Side-chain swaps in an antibody against a putative Actinomycetes transcriptional regulator

The target, a putative transcriptional regulator from Actinomycetes (possibly just one domain of it): MPHRFPGSPEQPLYEIKANLFKALAHPARIRVLEILSANARATAVGEILADTELEPTLLSQHLAVLKRHRVVTAQRVGNAVYYELAHPMISELLVIARTFLADVLGAQRDQWEALERLPPLGRGE

The starting antibody Fv: VH: QVQLQQSGAELMKPGASVKISCKSTGYTFTSYRMEWIKQRPGHGLEWIGEIKPKTGYTNYNEKFKGKATFTADTSSNTAYMQLSSLTFEDSAVYYCARRSVTDPGTVLDYWGQGTSVTVSS VL: DIVMTQSPSSLSASLGGRVTITCKASQDVKDYLGWYQHRPGKGPRLLIHYADRLAPGIPSRFSGGGSGRDYSFNISNLEPEDIATYYCLQLRFGATFGGGTKLEIK

Predicted starting complex, target first:
């Protein structure tokens, strides 16, 4: 049996890792995570809707996937539901992906300008 | 240099509406939120709400829903707050403030000079 | 909605002395808590951010601490320009000011 992740004896660690990456593998979910990373605090669903311009039902489905895989957490405060990254390392993962794309794919002027909209390593704007 | 320049003092009658402006210079207006704060004499600071100029998203303190309305004009880098149905309790100094992300956290780092609104008969 | 309970509402202290102000949040604000100074005739000014970090240009006689729901703010070596009202502000969920603490120097 492959090595098992603590607290999940039915799944080997490489399957748990694969499921995490599957949860991230959608443009809308990457957009949501970028919004949460850039705000560096809890973000209300209404703001996520405004930023993504997704249909409310579609956004709800993507948030559910992220929450189920513990990539984000949700809390109700007053009349609003707020989402946050479950851990600051999720933001770091996004920035590593940006760095990889900048280095390996060879930045052109237009491509590099698009990448400048991503959050920097562990910092706000 | 980051600067937030607010419109001048307003003398208003009860029941009127007033629109306060906050013009931004020295930074990219659409990259930051604008916060609005009330300071009434003898009372503390109160958060009214915020606007995200890039998307127009607004978040209001429940106490000010129906009283305050935020807009932003990205072509002039100016945020606005309209106060409707003015009463004597709306007499206050009103501030705009920029909300900025720090590493880690977030702050209100730059403030306007304040706009005095006086409501009297 | 988040409630910020700031104590005391006022205090009086001597020049060169020390004061402590506290804020309690109704929910965990994860150190998204700042301390602001509002002097008479001036606009508000950031002193402390992220619970315990000194803002640029602010003297080290100002300090902050705490975590979760319970936060504190201290001024040592009080000077006359410290006459002001002080506010905590949570920025995790929207924004909420504490009720303020009016500091007088006797």
């Amino acid at each position: 049996m492959p090595h098992r992740f603590p607290g999940s004896p039915e799944q080997p660690l490489y399957e748990i890792k694969a499921n995490l990456f599957k949860a991230l593998a959608h443009p809308a979910r990457i957009r949501v995570l970028e919004i949460l990373s850039a705000n560096a605090r809890a973000t209300a669903v209404g703001e996520i809707l405004a930023d993504t311009e997704l249909e409310p039902t579609l956004l709800s489905q993507h948030l559910a996937v992220l929450k189920r895989h513990r990539v984000v957490t949700a809390q109700r405060v007053g009349n609003a539901v707020y989402y946050e990254l479950a851990h600051p390392m999720i933001s770091e993962l996004l920035v590593i992906a940006r760095t990889f794309l900048a280095d390996v794919l060879g930045a052109q002027r237009d491509q590099w300008e698009a990448l400048e909209r991503l959050p920097p390593l562990g910092r706000g704007e | 240099q980051v600067q937030l320049q607010q419109s001048g003092a307003e003398l208003m009658k009860p029941g009127a509406s007033v629109k306060i402006s906050c013009k931004s210079t020295g930074y990219t207006f659409t990259s930051y939120r604008m916060e609005w704060i009330k300071q009434r004499p003898g009372h503390g600071l109160e958060w009214i709400g915020e606007i995200k100029p890039k998307t127009g998203y607004t978040n209001y303190n429940e106490k000010f829903k129906g009283k305050a309305t935020f807009t932003a004009d990205t072509s002039s880098n100016t945020a606005y707050m309209q106060l409707s149905s003015l009463t004597f309790e709306d007499s206050a100094v009103y501030y705009c403030a920029r909300r900025s992300v720090t590493d880690p956290g977030t702050v209100l780092d730059y403030w306007g000079q304040g706009t005095s609104v006086t409501v009297s008969s | 909605d988040i409630v910020m309970t700031q104590s005391p509402s006022s205090l009086s202290a001597s020049l060169g002395g020390r004061v402590t102000i506290t804020c309690k949040a109704s929910q965990d604000v994860k150190d998204y808590l700042g301390w602001y100074q509002h002097r008479p005739g001036k606009g508000p000014r950031l002193l402390i951010h992220y619970a315990d970090r000194l803002a640029p240009g602010i003297p080290s006689r100002f300090s902050g601490g705490g975590s979760g729901r319970d936060y504190s703010f201290n001024i040592s070596n009080l000077e006359p320009e410290d006459i002001a009202t002080y506010y905590c502000l949570q920025l995790r969920f929207g924004a909420t000011f504490g009720g303020g603490t009016k500091l007088e120097i006797k």

The site took in a target loop containing Ala40, Arg41 and Ala42, a helix carrying Gly46, Glu47, Ala50 and Asp51, and strands bearing Gln75, Val77, Tyr82 and Glu84. The heavy chain faced the helix, the light chain faced the strands, and both reached the loop. Numbering runs sequentially along each chain. All structures and binding effects here were computed, and none was measured.

1. The first mutant combined arginine in place of heavy-chain Lys52 with lysine in place of light-chain Arg92. The predicted effect was negative. Lys52, in CDR-H2, had lain against target Glu47 and formed salt bridges with it and Asp51; arginine kept Asp51 but traded Glu47 for Glu125. In CDR-L3, Lys92 still paired with target Glu84 but lost a backbone hydrogen bond to Ala42, and light-chain Lys30 let go of Glu84. Preserving charge had not preserved the contacts, though neither swap could be blamed individually. The start remained the working design.

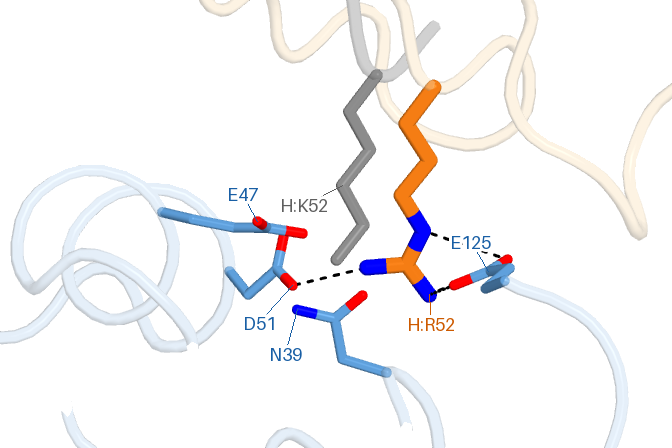
Arginine in place of heavy-chain Lys52 near target Asn39, Glu47, Asp51 and Glu125, with the old side chain gray, the new one orange and target residues blue. Only one of the repeated predictions is pictured each time, with dashes for its possible hydrogen bonds; the discussion ignores those that don't recur across predictions.

2. Valine in place of heavy-chain Thr106, in CDR-H3, left computed binding about level. Threonine had only grazed target Arg41, whereas valine, with a methyl replacing the hydroxyl, rested against it. Meanwhile heavy-chain Lys52 lost its close fit against Glu47, perhaps offsetting any gain. The swap was not kept.

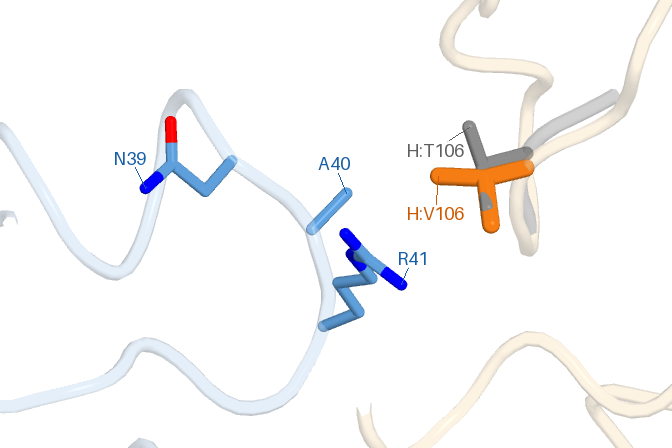
Valine in place of heavy-chain Thr106, with target Asn39, Ala40 and Arg41.

3. With tyrosine in place of light-chain Phe93, predicted affinity fell, so phenylalanine stayed. Both rings sat against target Ala42, Gln75, Val77 and Tyr82, and the contacts alone did not explain the drop. Possibly the added hydroxyl was costly to shield from water in this fairly nonpolar patch.

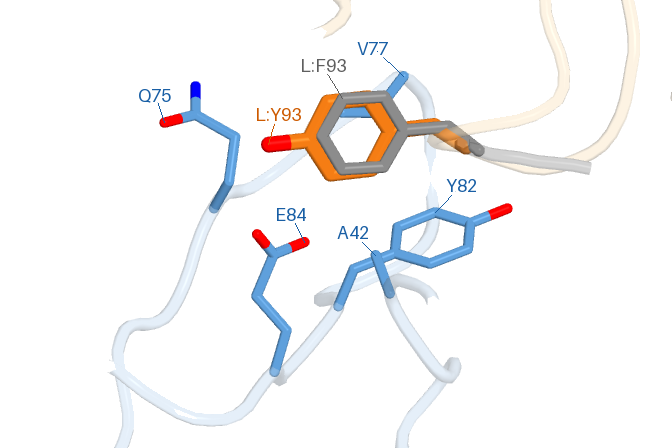
Tyrosine in place of light-chain Phe93, with target Ala42, Gln75, Val77, Tyr82 and Glu84.

4. Aspartate in place of heavy-chain Ser31, together with phenylalanine in place of light-chain Tyr32, was predicted to be harmless but no improvement. Ser31 had brushed target Glu125, and aspartate found no lasting partner. Phenylalanine gave up the tyrosine's hydrogen bond to the Ala40 backbone while staying against Ala40 and Arg41. The ring may have mattered more than its hydroxyl, unless the swaps offset each other. Neither was retained.

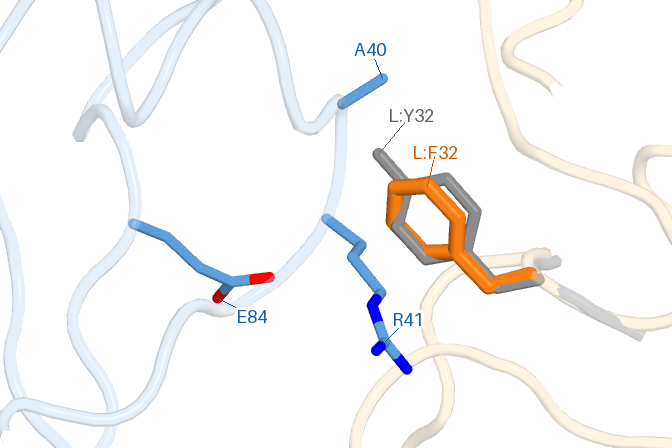
Phenylalanine in place of light-chain Tyr32, with target Ala40, Arg41 and Glu84.

5. Leucine in place of heavy-chain Arg99 raised computed binding. The CDR-H3 arginine had pressed against target Arg41, putting positive charge beside positive charge. Leucine was neutral and made only glancing contact there, so the likely benefit was relief from repulsion. This mutant became the working design.

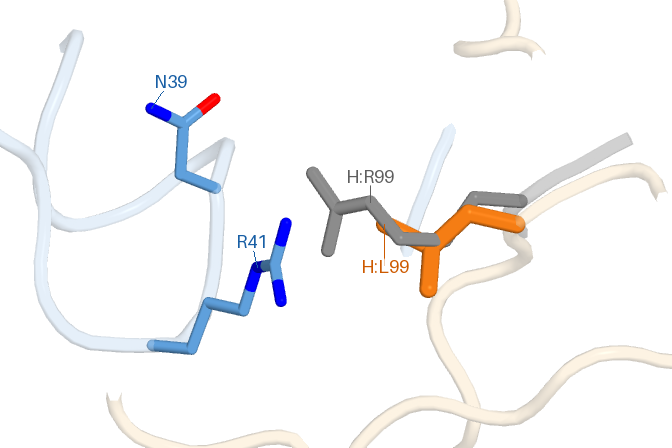
Leucine in place of heavy-chain Arg99, with target Asn39 and Arg41.

6. Next came histidine in place of heavy-chain Arg33, in CDR-H1, and predicted affinity rose. Arginine had offered a salt bridge to target Glu47 and a hydrogen bond to Asn39, but it too sat close to Arg41. Histidine, shorter and mostly uncharged, lay against Glu47 and hydrogen-bonded to it, probably keeping a useful partner without the repulsion. Nearby, heavy-chain Thr55 met target Ala50 and Asp51 and heavy-chain Asn59 bonded to Tyr82, while heavy-chain Tyr57 left Ala50 and light-chain Leu91 lost its backbone bond to Arg41. His33 joined Leu99 in the working design.

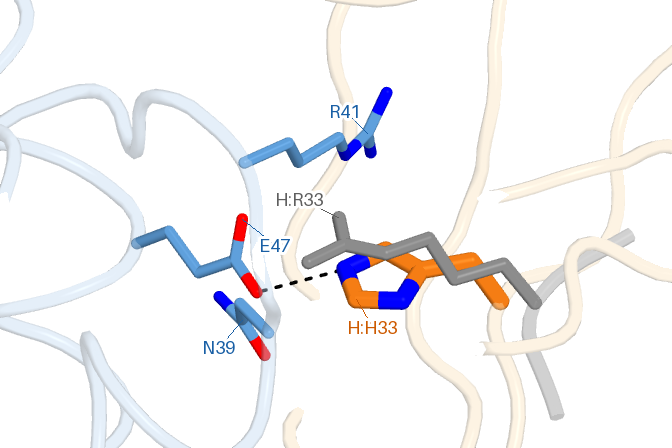
Histidine in place of heavy-chain Arg33, with target Asn39, Arg41 and Glu47.

7. Glutamate in place of heavy-chain Tyr57 sent computed binding sharply down. The CDR-H2 ring had covered target Gly46 and Glu47, where glycine's lack of a side chain lets a flat group approach the helix. Glutamate ended up beside the like-charged Asp51 and paired with Arg117 as the antibody shifted. Heavy-chain His33 lost Glu47, and new contacts with target Gly122 and Arg123 apparently could not compensate. The swap was discarded.

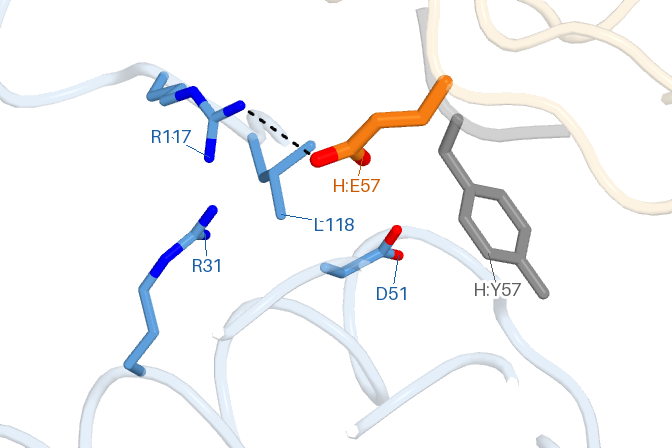
Glutamate in place of heavy-chain Tyr57, with the old binder laid onto the new pose and target Arg31, Asp51, Arg117 and Leu118 drawn.

8. For leucine in place of heavy-chain Tyr57, the predicted effect was also strongly negative. Leucine settled against target Ala50 and Asp51, and the pose moved again. Heavy-chain His33 lost Glu47 and Lys52 lost its bridge to Asp51, although new hydrogen bonds formed to Asn39 and Glu47. Since a nonpolar replacement fared badly too, charge alone was an unlikely explanation; the tyrosine's shape probably seated the heavy chain on the helix. Tyr57 stayed.

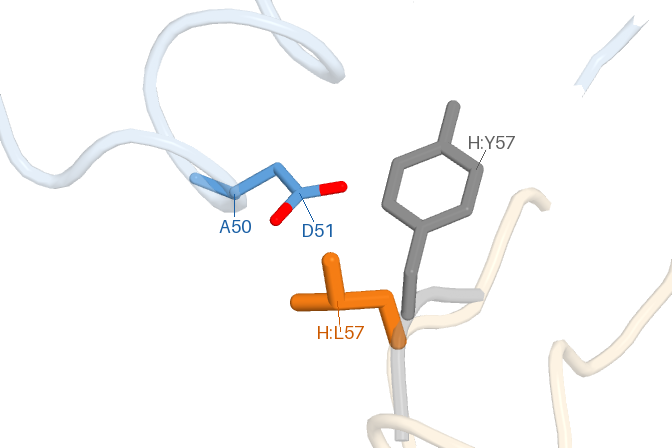
Leucine in place of heavy-chain Tyr57, with target Ala50 and Asp51.

9. Phenylalanine in place of heavy-chain Leu99 was expected to hurt, and was not carried forward. Leucine by now rested against target Arg41, as did the new ring, and heavy-chain Val101 even gained contact with Asn39. Nothing in those contacts accounted for the loss, though a bulky, rigid ring may have fitted the space less well.

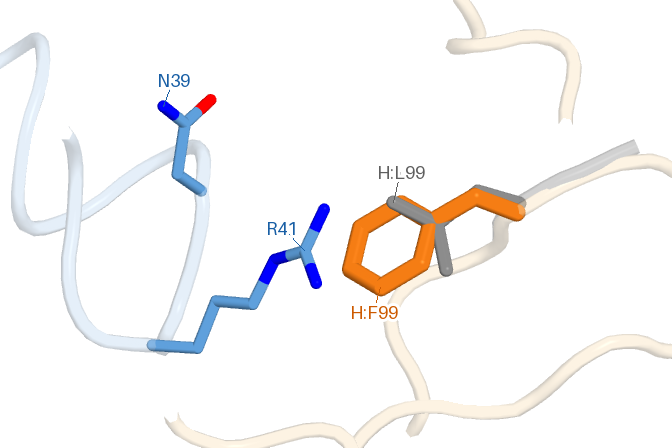
Phenylalanine in place of heavy-chain Leu99, with target Asn39 and Arg41.

10. Predicted affinity hardly moved with glutamate in place of light-chain Gln27. The CDR-L1 glutamine had hydrogen-bonded to target Gln75, which glutamate merely skimmed. That bond seemed to be worth little, as is common where water can substitute. The working design kept glutamine.

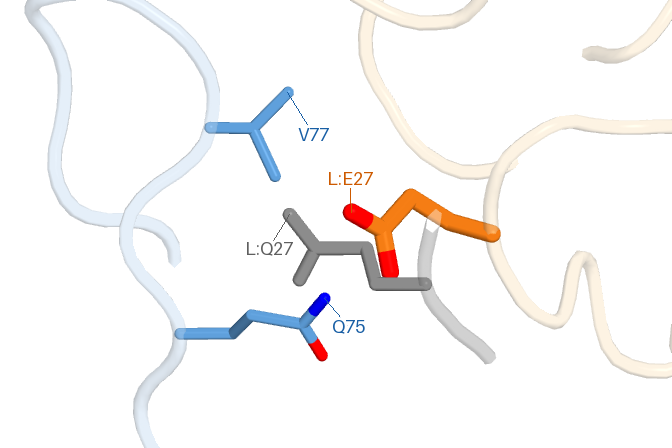
Glutamate in place of light-chain Gln27, with target Gln75 and Val77.

11. Tryptophan in place of heavy-chain Glu35 was predicted to be harmful and was dropped. Both residues only just reached target Arg41, so direct contacts offered no explanation. Losing a negative charge near that arginine, or crowding the antibody's own interior, could have been responsible.

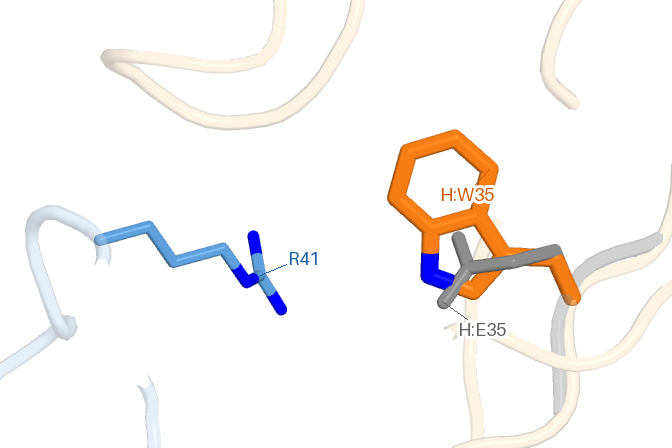
Tryptophan in place of heavy-chain Glu35, with target Arg41.

12. Valine in place of heavy-chain Leu99 made little difference to computed binding. It still touched target Arg41, light-chain Leu91 regained its backbone bond to that residue, and heavy-chain Glu50 was no longer close to the like-charged Glu47. Taken with the arginine and phenylalanine results, this suggested that position 99 suited a modest, uncharged aliphatic side chain. Leucine stayed.

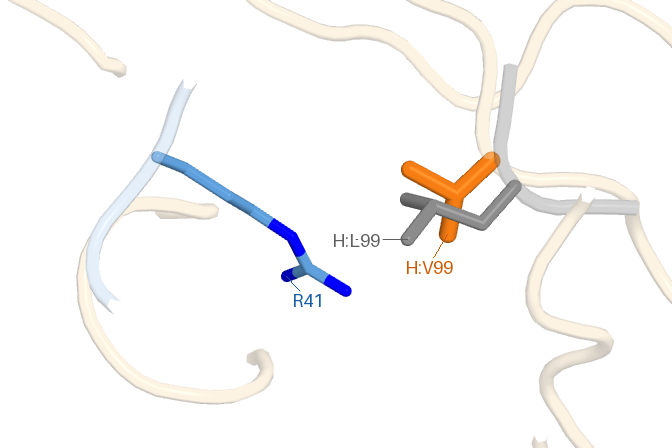
Valine in place of heavy-chain Leu99, with target Arg41.

13. This mutant paired tyrosine in place of heavy-chain Asn59 with valine in place of heavy-chain Thr106, and the predicted effect was positive. Position 59 exchanged a hydrogen bond to target Tyr82 for nonpolar contact with Ala80. Threonine had by now been touching Ala40 and Arg41; valine touched only Arg41. Light-chain Leu91 recovered its backbone bond to Arg41, while light-chain Arg92 lost its bond to Ala42. Valine alone had been neutral, but in an earlier background, and tyrosine was never tried alone, so the credit belonged to the pair. Both entered the working design.

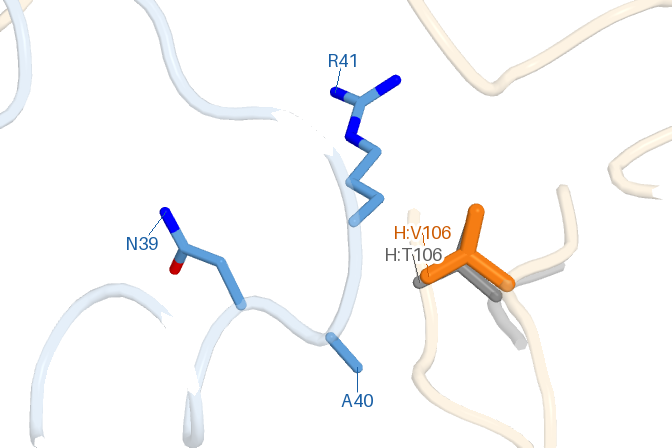
Valine in place of heavy-chain Thr106, with target Asn39, Ala40 and Arg41.

14. With glutamine in place of heavy-chain Glu50, predicted affinity held roughly steady. Glutamate had formed a salt bridge with target Arg41 while sitting near the negative Glu47, and glutamine scarcely reached either. Removing an attraction and a repulsion together plausibly cancelled out. Glu50 was retained.

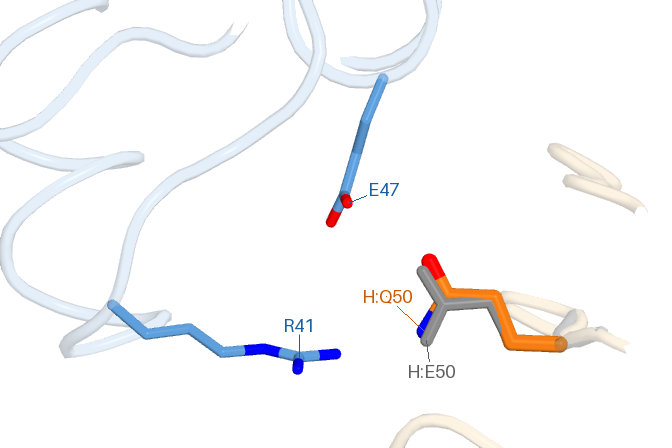
Glutamine in place of heavy-chain Glu50, with target Arg41 and Glu47.

15. Serine in place of heavy-chain Asp103 was expected neither to help nor to hurt. The CDR-H3 aspartate had leaned on target Arg123 without forming a salt bridge, and serine made no persistent contact. This touch near the end of the target chain apparently contributed little, and the swap was not adopted.

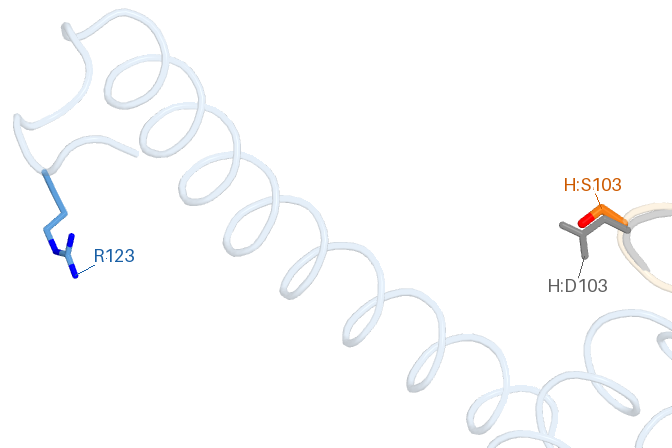
Serine in place of heavy-chain Asp103, with target Arg123.

The best design overall was mutant 13, carrying heavy-chain His33, Tyr59, Leu99 and Val106 with an unchanged light chain. Its predicted binding was far better than the start's, and its interface was modelled with confidence.

Final sequence: VH: QVQLQQSGAELMKPGASVKISCKSTGYTFTSYHMEWIKQRPGHGLEWIGEIKPKTGYTYYNEKFKGKATFTADTSSNTAYMQLSSLTFEDSAVYYCARLSVTDPGVVLDYWGQGTSVTVSS VL: DIVMTQSPSSLSASLGGRVTITCKASQDVKDYLGWYQHRPGKGPRLLIHYADRLAPGIPSRFSGGGSGRDYSFNISNLEPEDIATYYCLQLRFGATFGGGTKLEIK

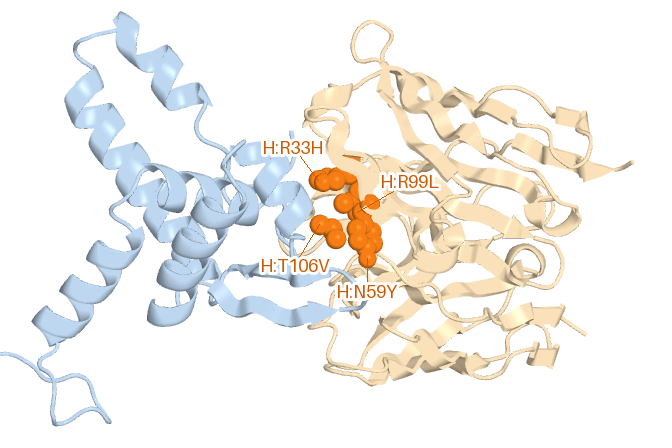
The whole final complex, with the target pale blue, the binder pale orange and side chains that differ from the start as orange spheres.

For this target, the predictions favored keeping positive charge away from its Arg41. That meant leucine or valine at heavy-chain 99 and histidine at heavy-chain 33, where it could still bond to Glu47. On the target helix they strongly favored heavy-chain Tyr57 over Gly46 and Glu47, alongside Lys52 bridging Glu47 and Asp51. Heavy-chain Tyr59 by target Ala80 and Val106 by Arg41 were favored as a pair. The best model also kept light-chain Phe93 on the Ala42, Val77 and Tyr82 patch, Arg92 paired with Glu84, a ring at light-chain 32, and backbone bonds from light-chain Leu91 and Gly94 to Arg41.

The predictions argued against glutamate or leucine at heavy-chain 57, large aromatics at heavy-chain 35 or 99, a hydroxyl on light-chain Phe93, and the combination of heavy-chain Arg52 with light-chain Lys92. Light-chain 27 and heavy-chain 50 and 103 tolerated the swaps tried, with no predicted gain.